Researcher: The starting design is a 74-residue minibinder with this sequence: SSPEFEGMSEEELRRRARELLAEARRAVRETGSSTLRRLYRSIRVFYEEGFLEVALELLQEFDEIYRVIMRARQ

Its target is a head-to-tail stopper protein: MATTTPDRVTVQPAGAATCDVCQGRVDTSSTVTFADGTYSRRCSTHEDAKFDRAGVRRPLPATDIAPNTRVRLIGSQGYTGTFIRYYAPMPSGKRNVEVRWDRADVVMTVLETQIEAI

This is the structural model for those sequences.
Amino acid sequence: MATTTPDRVTVQPAGAATCDVCQGRVDTSSTVTFADGTYSRRCSTHEDAKFDRAGVRRPLPATDIAPNTRVRLIGSQGYTGTFIRYYAPMPSGKRNVEVRWDRADVVMTVLETQIEAI
Amino acid sequence: SSPEFEGMSEEELRRRARELLAEARRAVRETGSSTLRRLYRSIRVFYEEGFLEVALELLQEFDEIYRVIMRARQ
């Protein structure tokens, strides 16, 4: 198995956190989400992609919707797509999700409360 | 549907979303944030598809993230 740095999917502002690379407590941080289904909170110094192999990476929280589940936009008749992943929770507790929508054939971000499994 | 938008006509929802999208576009340019840019693009798609309440709810999420960024940069 080749050793690789996981691809980044997203980088989101996260506010106050402990950096998973250096363990320093910072007032401002970012959450980096990786293609392997993990995330890591990073101070500004360690947000740089050269540190992507370093530090702790955590699994994304358990979810009600599995990857590749068919979903629809709530309230729509046929705006459907394929669920891809949850993002890490915002400090508020809200979770964004990624869906590959059939109509647009594009991965877009919505709130978890805006979709439902078919 | 969101309680905040109950009673608004489609025209009112569209006008409000258009106004907030213009503000969001400026915020994307101002911050240079890839997170806000990605969210903005999603919101525009839902706005153009006519899912106005979805777009407006995502604009609330946009604003929450924007506030985190601006607090971090003060």
């Amino acid at each position: 198995m080749a050793t690789t740095t996981p691809d980044r999917v997203t980088v989101q502002p996260a506010g106050a956190a402990t950096c998973d690379v250096c363990q320093g407590r910072v007032d401002t941080s970012s959450t980096v989400t990786f293609a392997d289904g993990t995330y890591s909170r990073r101070c500004s110094t360690h947000e740089d992609a050269k540190f992507d192999r370093a530090g702790v990476r955590r699994p994304l929280p358990a979810t009600d919707i599995a990857p590749n589940t068919r979903v629809r936009l709530i309230g729509s008749q046929g705006y459907t797509g394929t669920f891809i992943r949850y993002y890490a929770p915002m400090p508020s507790g809200k979770r964004n999700v990624e869906v590959r929508w059939d109509r647009a054939d594009v991965v877009m971000t919505v709130l978890e409360t805006q979709i439902e499994a078919i | 549907s969101s309680p905040e938008f109950e009673g608004m006509s489609e025209e009112e929802l569209r006008r409000r979303a258009r106004e907030l999208l213009a503000e969001a576009r400026r915020a994307v340019r101002e911050t240079g944030s890839s997170t806000l840019r990605r969210l903005y693009r999603s919101i525009r798609v839902f706005y153009e598809e006519g899912f106005l309440e979805v777009a407006l709810e995502l604009l609330q999420e946009f604003d929450e993230i924007y506030r985190v960024i601006m607090r971090a940069r003060q």

How does the binder sit?

Modeller: All structures and outcomes here are computed, and none of these binders has been made or measured. The second and third helices form most of the interface. Binder Phe46 lies in a hydrophobic patch of target Leu73, Tyr79, Trp101, Met108 and Val110. The third helix runs past target Gln114 and Leu111 toward Met90 and Pro13.

Researcher: The first trial changes leucine 39 to alanine and phenylalanine 46 to glutamate. The leucine grazes target Thr109, while the phenylalanine fills that patch. What happens?

Modeller: A large predicted loss, with no reliable placement on the target. Burying a charge among hydrophobic side chains is probably costly, though the alanine may contribute.

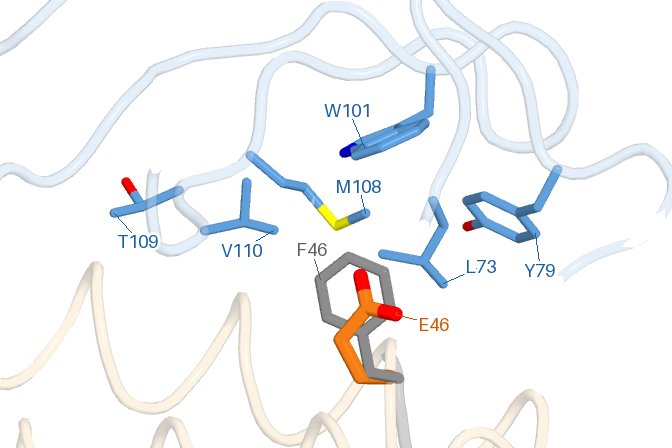
Phenylalanine 46 to glutamate, overlaid on the earlier pose near target Trp101 and Met108, with the old side chain gray, the new orange and target residues blue. In every panel, a dashed line is a polar contact in that particular model; some don't hold up in repeat predictions, and the text doesn't count them.

Researcher: What about glutamate 57 to asparagine with valine 68 to arginine? The glutamate touches target Leu111 and hydrogen-bonds to Gln114; the valine meets target Pro13.

Modeller: This is expected to be a much weaker binder, and its position is uncertain. Asparagine may be too short for those contacts, or arginine may suit the nonpolar proline poorly.

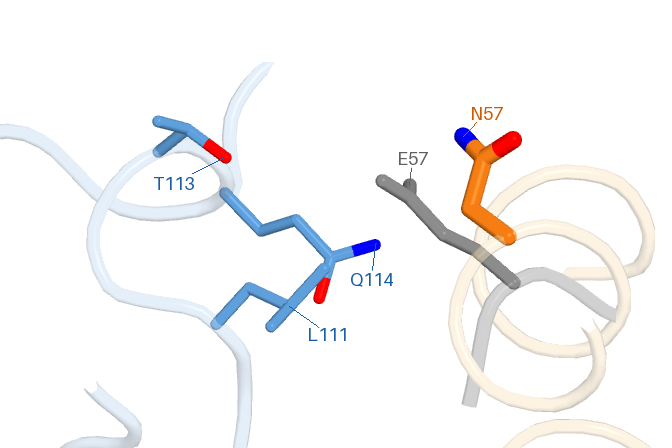
Glutamate 57 to asparagine beside target Leu111 and Gln114.

Researcher: Next come tyrosine 47 to phenylalanine, glutamate 57 to lysine, leucine 58 to alanine and glutamate 64 to arginine. Binder Tyr47 has no steady contact, Glu57 bonds to target Gln114, Leu58 rests against target Val110, Leu111 and Gln114, and binder Glu64 brushes target Ser92.

Modeller: The predicted loss is large, and no dependable pose emerges. Shrinking a hydrophobic contact and reversing two charges are both plausible causes.

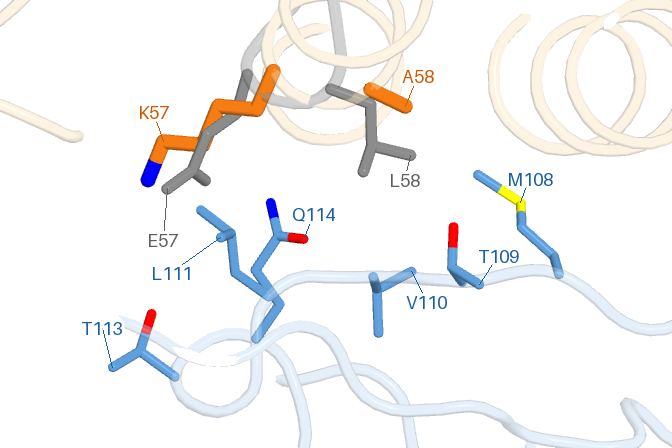
Leucine 58 to alanine and glutamate 57 to lysine near target Val110, Leu111 and Gln114.

Researcher: And glycine 7 to serine, in a loop without steady target contact, with phenylalanine 46 to tyrosine in the hydrophobic patch?

Modeller: A large predicted gain, so this becomes the incumbent, the design that subsequent mutations build on. Binder Tyr46 keeps most of the ring's contacts and adds hydrogen bonds to target Trp101 and the Thr109 backbone. Its hydroxyl probably satisfies polar groups within the patch. The serine is not tried alone, but it makes no steady contact.

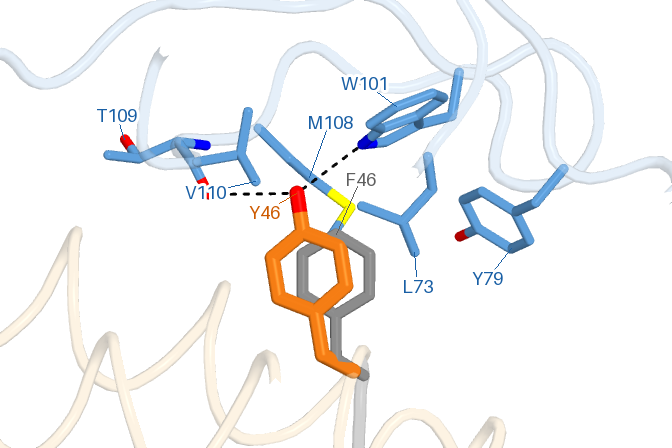
Phenylalanine 46 to tyrosine among target Trp101, Met108 and Thr109.

Researcher: Now take tyrosine 46 to phenylalanine, phenylalanine 51 to alanine, glutamate 64 to lysine and valine 68 to alanine. The tyrosine makes those bonds, and the binder's loop residue Phe51 covers target Leu73, Ser76 and Tyr79. The glutamate skims target Ser92, and the valine touches target Pro13 and Ala14.

Modeller: That is expected to be a far weaker binder, with no trustworthy pose. Removing both the hydroxyl and a neighbouring ring may undermine the central patch, but the four effects cannot be separated.

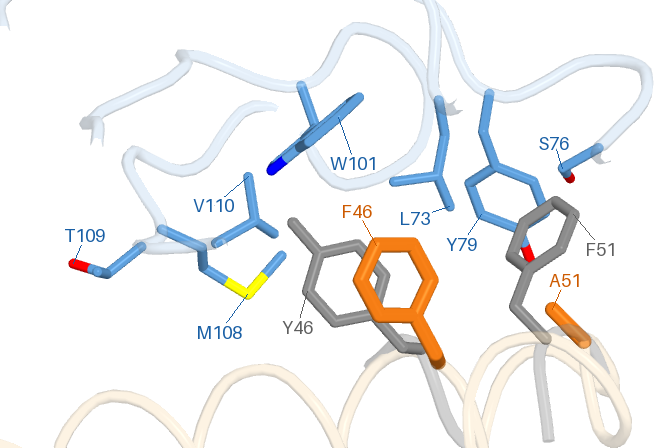
Tyrosine 46 to phenylalanine and phenylalanine 51 to alanine near target Leu73, Tyr79 and Trp101.

Researcher: What if tyrosine 46 to phenylalanine comes only with glutamate 64 to methionine, beside target Ser92?

Modeller: A predicted loss. Binder Met64 lies more fully against target Ser92, and the phenylalanine still fills the patch, but the tyrosine's hydrogen bonds are gone. That supports a role for the hydroxyl without clearing the methionine.

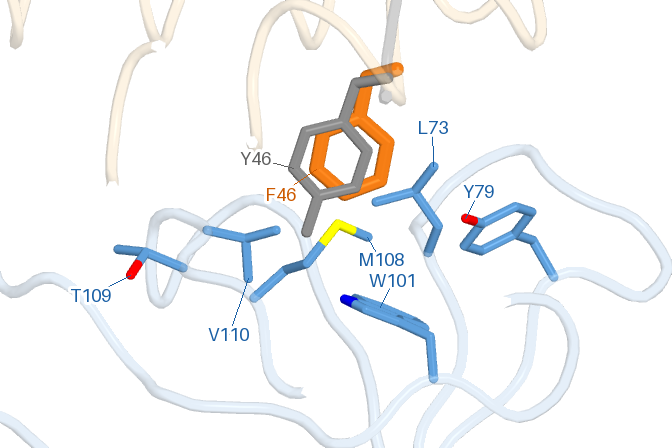
Tyrosine 46 to phenylalanine beside target Trp101 and Thr109.

Researcher: How do phenylalanine 51 to tyrosine and valine 54 to alanine fare? Both old residues touch target Leu73, and the valine also meets target Gln114.

Modeller: They bring a large predicted loss. Binder Tyr51 adds a hydrogen bond to target Ser76, but binder Ala54 keeps only its backbone bond to target Gln114. The salt bridge from binder Glu61 to target Lys94 also disappears. The new bond apparently cannot offset a looser fit elsewhere.

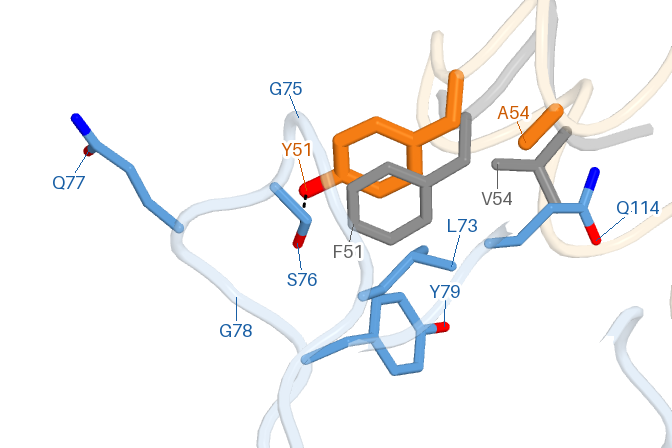
Phenylalanine 51 to tyrosine and valine 54 to alanine near target Leu73, Ser76 and Gln114.

Researcher: Consider glutamate 49 to aspartate with isoleucine 65 to leucine. The glutamate touches target Tyr79 and forms a salt bridge with Arg103; the isoleucine meets target Pro13 and Met90.

Modeller: This is expected to be a stronger binder, and both mutations carry forward. Binder Asp49 retains the bridge and adds a hydrogen bond to target Tyr79, while binder Leu65 also reaches target Pro91. Binder Glu57 now pairs with target Lys94, and binder Glu61 bonds to target Ser92. Similar chemistry in new shapes may seat both helices better.

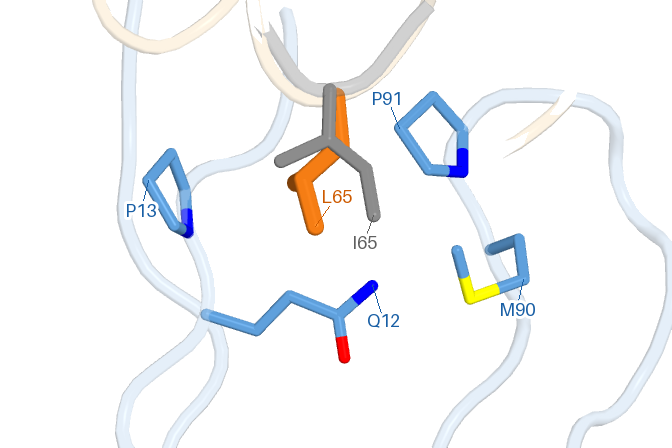
Isoleucine 65 to leucine beside target Pro13, Met90 and Pro91.

Researcher: What of glutamate 53 to lysine and valine 54 to threonine? The glutamate hardly reaches target Gln114; the valine bonds to it through the backbone and touches target Leu73.

Modeller: Predicted binding is essentially unchanged, so the incumbent stays. The lysine remains peripheral. The threonine keeps the backbone bond but loses target Leu73, suggesting that this contact is dispensable.

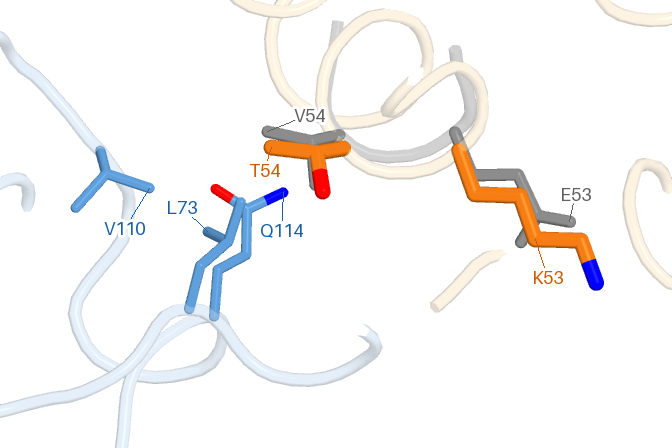
Valine 54 to threonine and glutamate 53 to lysine near target Leu73 and Gln114.

Researcher: Then tyrosine 46 to arginine, in the central patch, with glutamate 57 to tyrosine, where the acid meets target Lys94, Leu111 and Gln114?

Modeller: A much weaker binder is expected, with no clear docking position. Arginine probably brings charge into a mostly nonpolar site, and the new tyrosine cannot form a salt bridge.

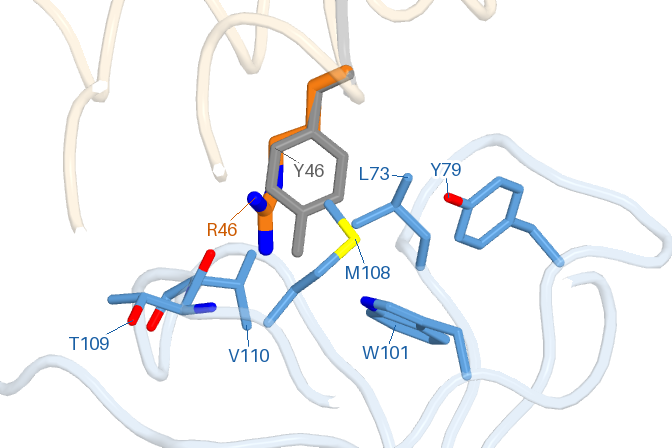
Tyrosine 46 to arginine, overlaid on the earlier pose near target Trp101 and Val110.

Researcher: Another trial pairs tyrosine 46 to asparagine, in the same patch, with glutamate 61 to lysine. That glutamate engages target Ser92, Lys94 and Leu111.

Modeller: The result is a large predicted loss, and the pose is unresolved. Asparagine is likely too small to replace the ring, while the lysine may repel target Lys94.

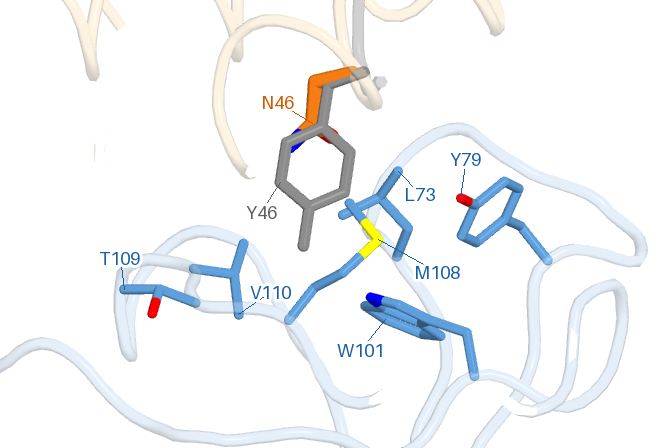
Tyrosine 46 to asparagine, overlaid on the earlier pose near target Trp101 and Met108.

Researcher: What follows from valine 45 to threonine, tyrosine 46 to tryptophan, glutamate 64 to glycine and leucine 65 to isoleucine? On the target, the old residues respectively touch Met108, the central patch, Ser92, and the group of Pro13, Met90 and Pro91.

Modeller: A large predicted loss. The threonine still meets target Met108. The tryptophan fills the patch and hydrogen-bonds to the target's Thr109 backbone, but not to its Trp101. The glycine loses target Ser92, the isoleucine loses target Pro91, and binder Asp49 loses its salt bridge. The bigger ring may displace its neighbours, and glycine may loosen the helix.

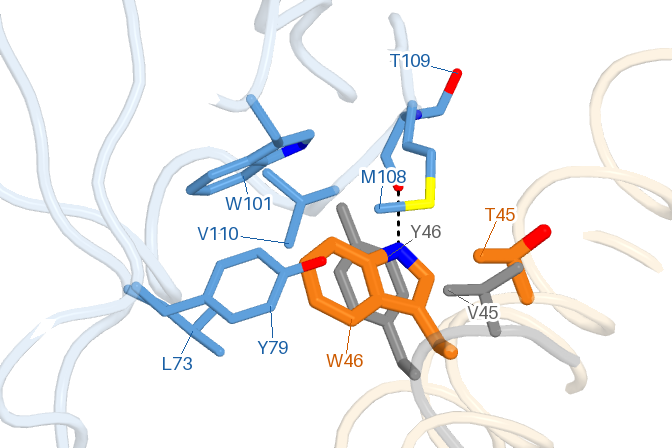
Tyrosine 46 to tryptophan and valine 45 to threonine near target Trp101, Met108 and Thr109.

Researcher: Take glutamate 6 to aspartate, phenylalanine 51 to leucine, valine 54 to threonine and leucine 58 to methionine. The glutamate has no steady contact. On the target, the phenylalanine covers Leu73, Ser76 and Tyr79, the valine touches Leu73, and the leucine meets Val110 and Leu111.

Modeller: Together they give a predicted gain, and all four enter the incumbent. Binder Met58 extends its contacts to target Thr109, and binder Arg38 picks up target Tyr87. The new leucine touches only target Tyr79, the threonine keeps the backbone bond, and the aspartate stays unengaged. Flexible methionine may follow the target strand better, though no variant isolates it.

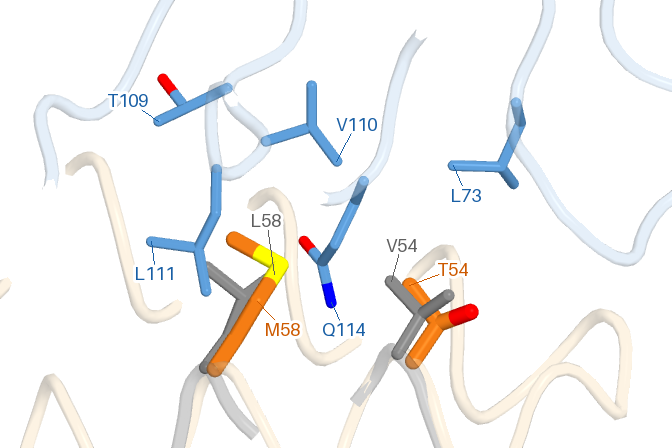
Leucine 58 to methionine and valine 54 to threonine near target Thr109, Leu111 and Gln114.

Researcher: And serine 42 to tryptophan with leucine 51 to glutamine? The serine lies against target Met108 and bonds to the Thr109 backbone; the leucine touches target Tyr79.

Modeller: This is expected to be a far weaker binder, with no convincing placement. Tryptophan probably cannot fit where helix and strand approach so closely, and glutamine makes a nonpolar contact polar.

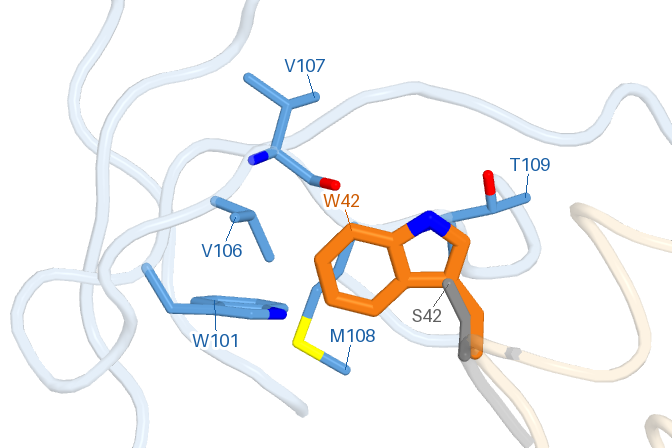
Serine 42 to tryptophan, overlaid on the earlier pose near target Met108 and Thr109.

Researcher: What about glutamate 64 to glycine and leucine 65 to glycine? The glutamate now skims target Pro91 and Ser92, and the leucine rests on target Met90 and Pro91.

Modeller: A weaker binder is expected. Both glycines make only glancing contact. The likely costs are the missing leucine side chain and a floppier helix.

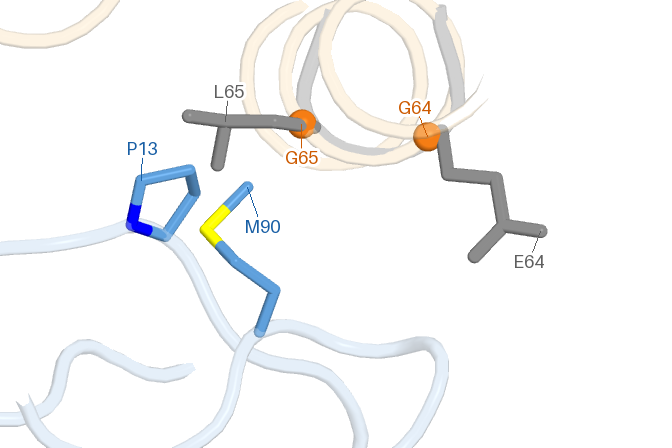
Leucine 65 to glycine and glutamate 64 to glycine near target Pro13 and Met90, with the old binder overlaid on the new pose.

Researcher: How about leucine 51 to proline, beside target Tyr79, with aspartate 63 to glutamate, at a position without steady contact?

Modeller: There is a predicted loss. The proline trades target Tyr79 for Leu73 and Ser76, and the glutamate finds no partner. The contacts alone do not explain it; proline may constrain the loop unfavorably.

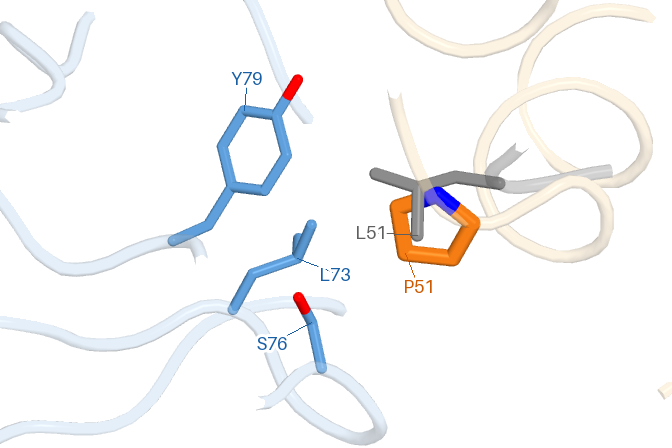
Leucine 51 to proline near target Leu73, Ser76 and Tyr79, with the old binder overlaid on the new pose.

Researcher: Consider tyrosine 46 to leucine, aspartate 49 to glycine, threonine 54 to isoleucine and glutamate 64 to lysine. On the target, the tyrosine bonds to Trp101 and Thr109, the aspartate to Tyr79 and Arg103, and the threonine's backbone to Gln114; the glutamate grazes Pro91 and Ser92.

Modeller: The predicted loss is large. The leucine touches only target Met108, the glycine loses the aspartate's bonds, and the lysine stays marginal. The isoleucine gains target Leu73, probably too little to replace the polar network.

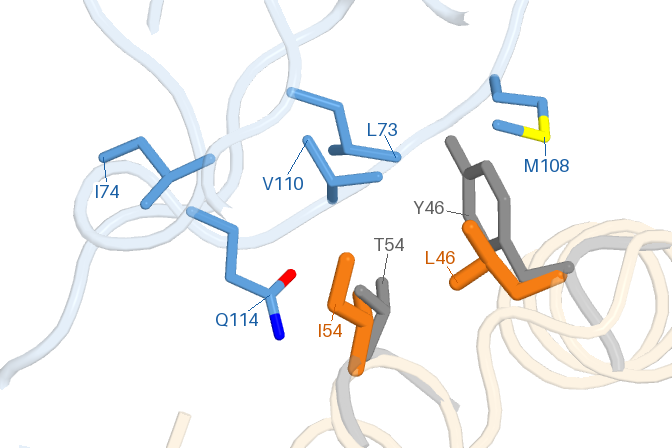
Tyrosine 46 to leucine and threonine 54 to isoleucine near target Leu73, Met108 and Gln114, with the old binder overlaid on the new pose.

Researcher: Which design comes out best overall?

Modeller: The incumbent from the thirteenth trial: SSPEFDSMSEEELRRRARELLAEARRAVRETGSSTLRRLYRSIRVYYEDGLLETALEMLQEFDELYRVIMRARQ

It differs from the start at Asp6, Ser7, Tyr46, Asp49, Leu51, Thr54, Met58 and Leu65. It is expected to be a much stronger binder than the start, and its interface is confidently predicted.

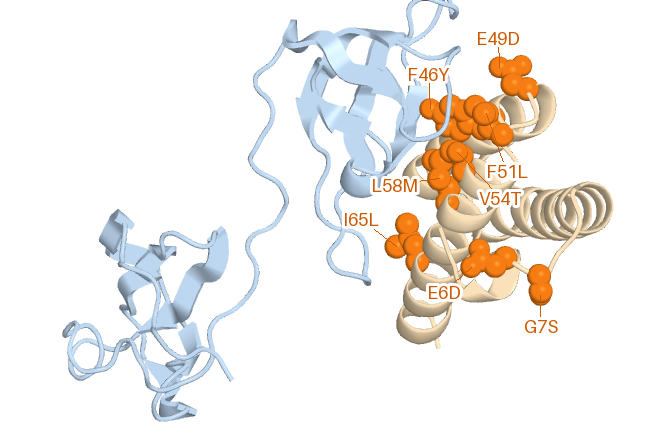
The whole final complex, with the target pale blue, the binder pale orange and side chains that differ from the start as orange spheres.

Researcher: What does this target want from a binder?

Modeller: The mutations come in groups, so individual roles are inferred. The predictions favor tyrosine at binder position 46, with its ring in the hydrophobic patch and hydrogen bonds to target Trp101 and the Thr109 backbone. Nearby they favor a small serine at 42 against the target strand, and a short acid at 49 for target Tyr79 and Arg103.

Along the third helix, they favor acids at 57 and 61 facing target Lys94, a sizeable nonpolar residue such as methionine at 58, and leucine at 65 against target Met90 and Pro91. Binder position 51 accommodates phenylalanine or leucine, and 54 valine or threonine.

They disfavor replacing that tyrosine, adding bulk at 42, reversing the charges at 57 or 61, putting proline at 51, and cutting interface side chains down to alanine or glycine.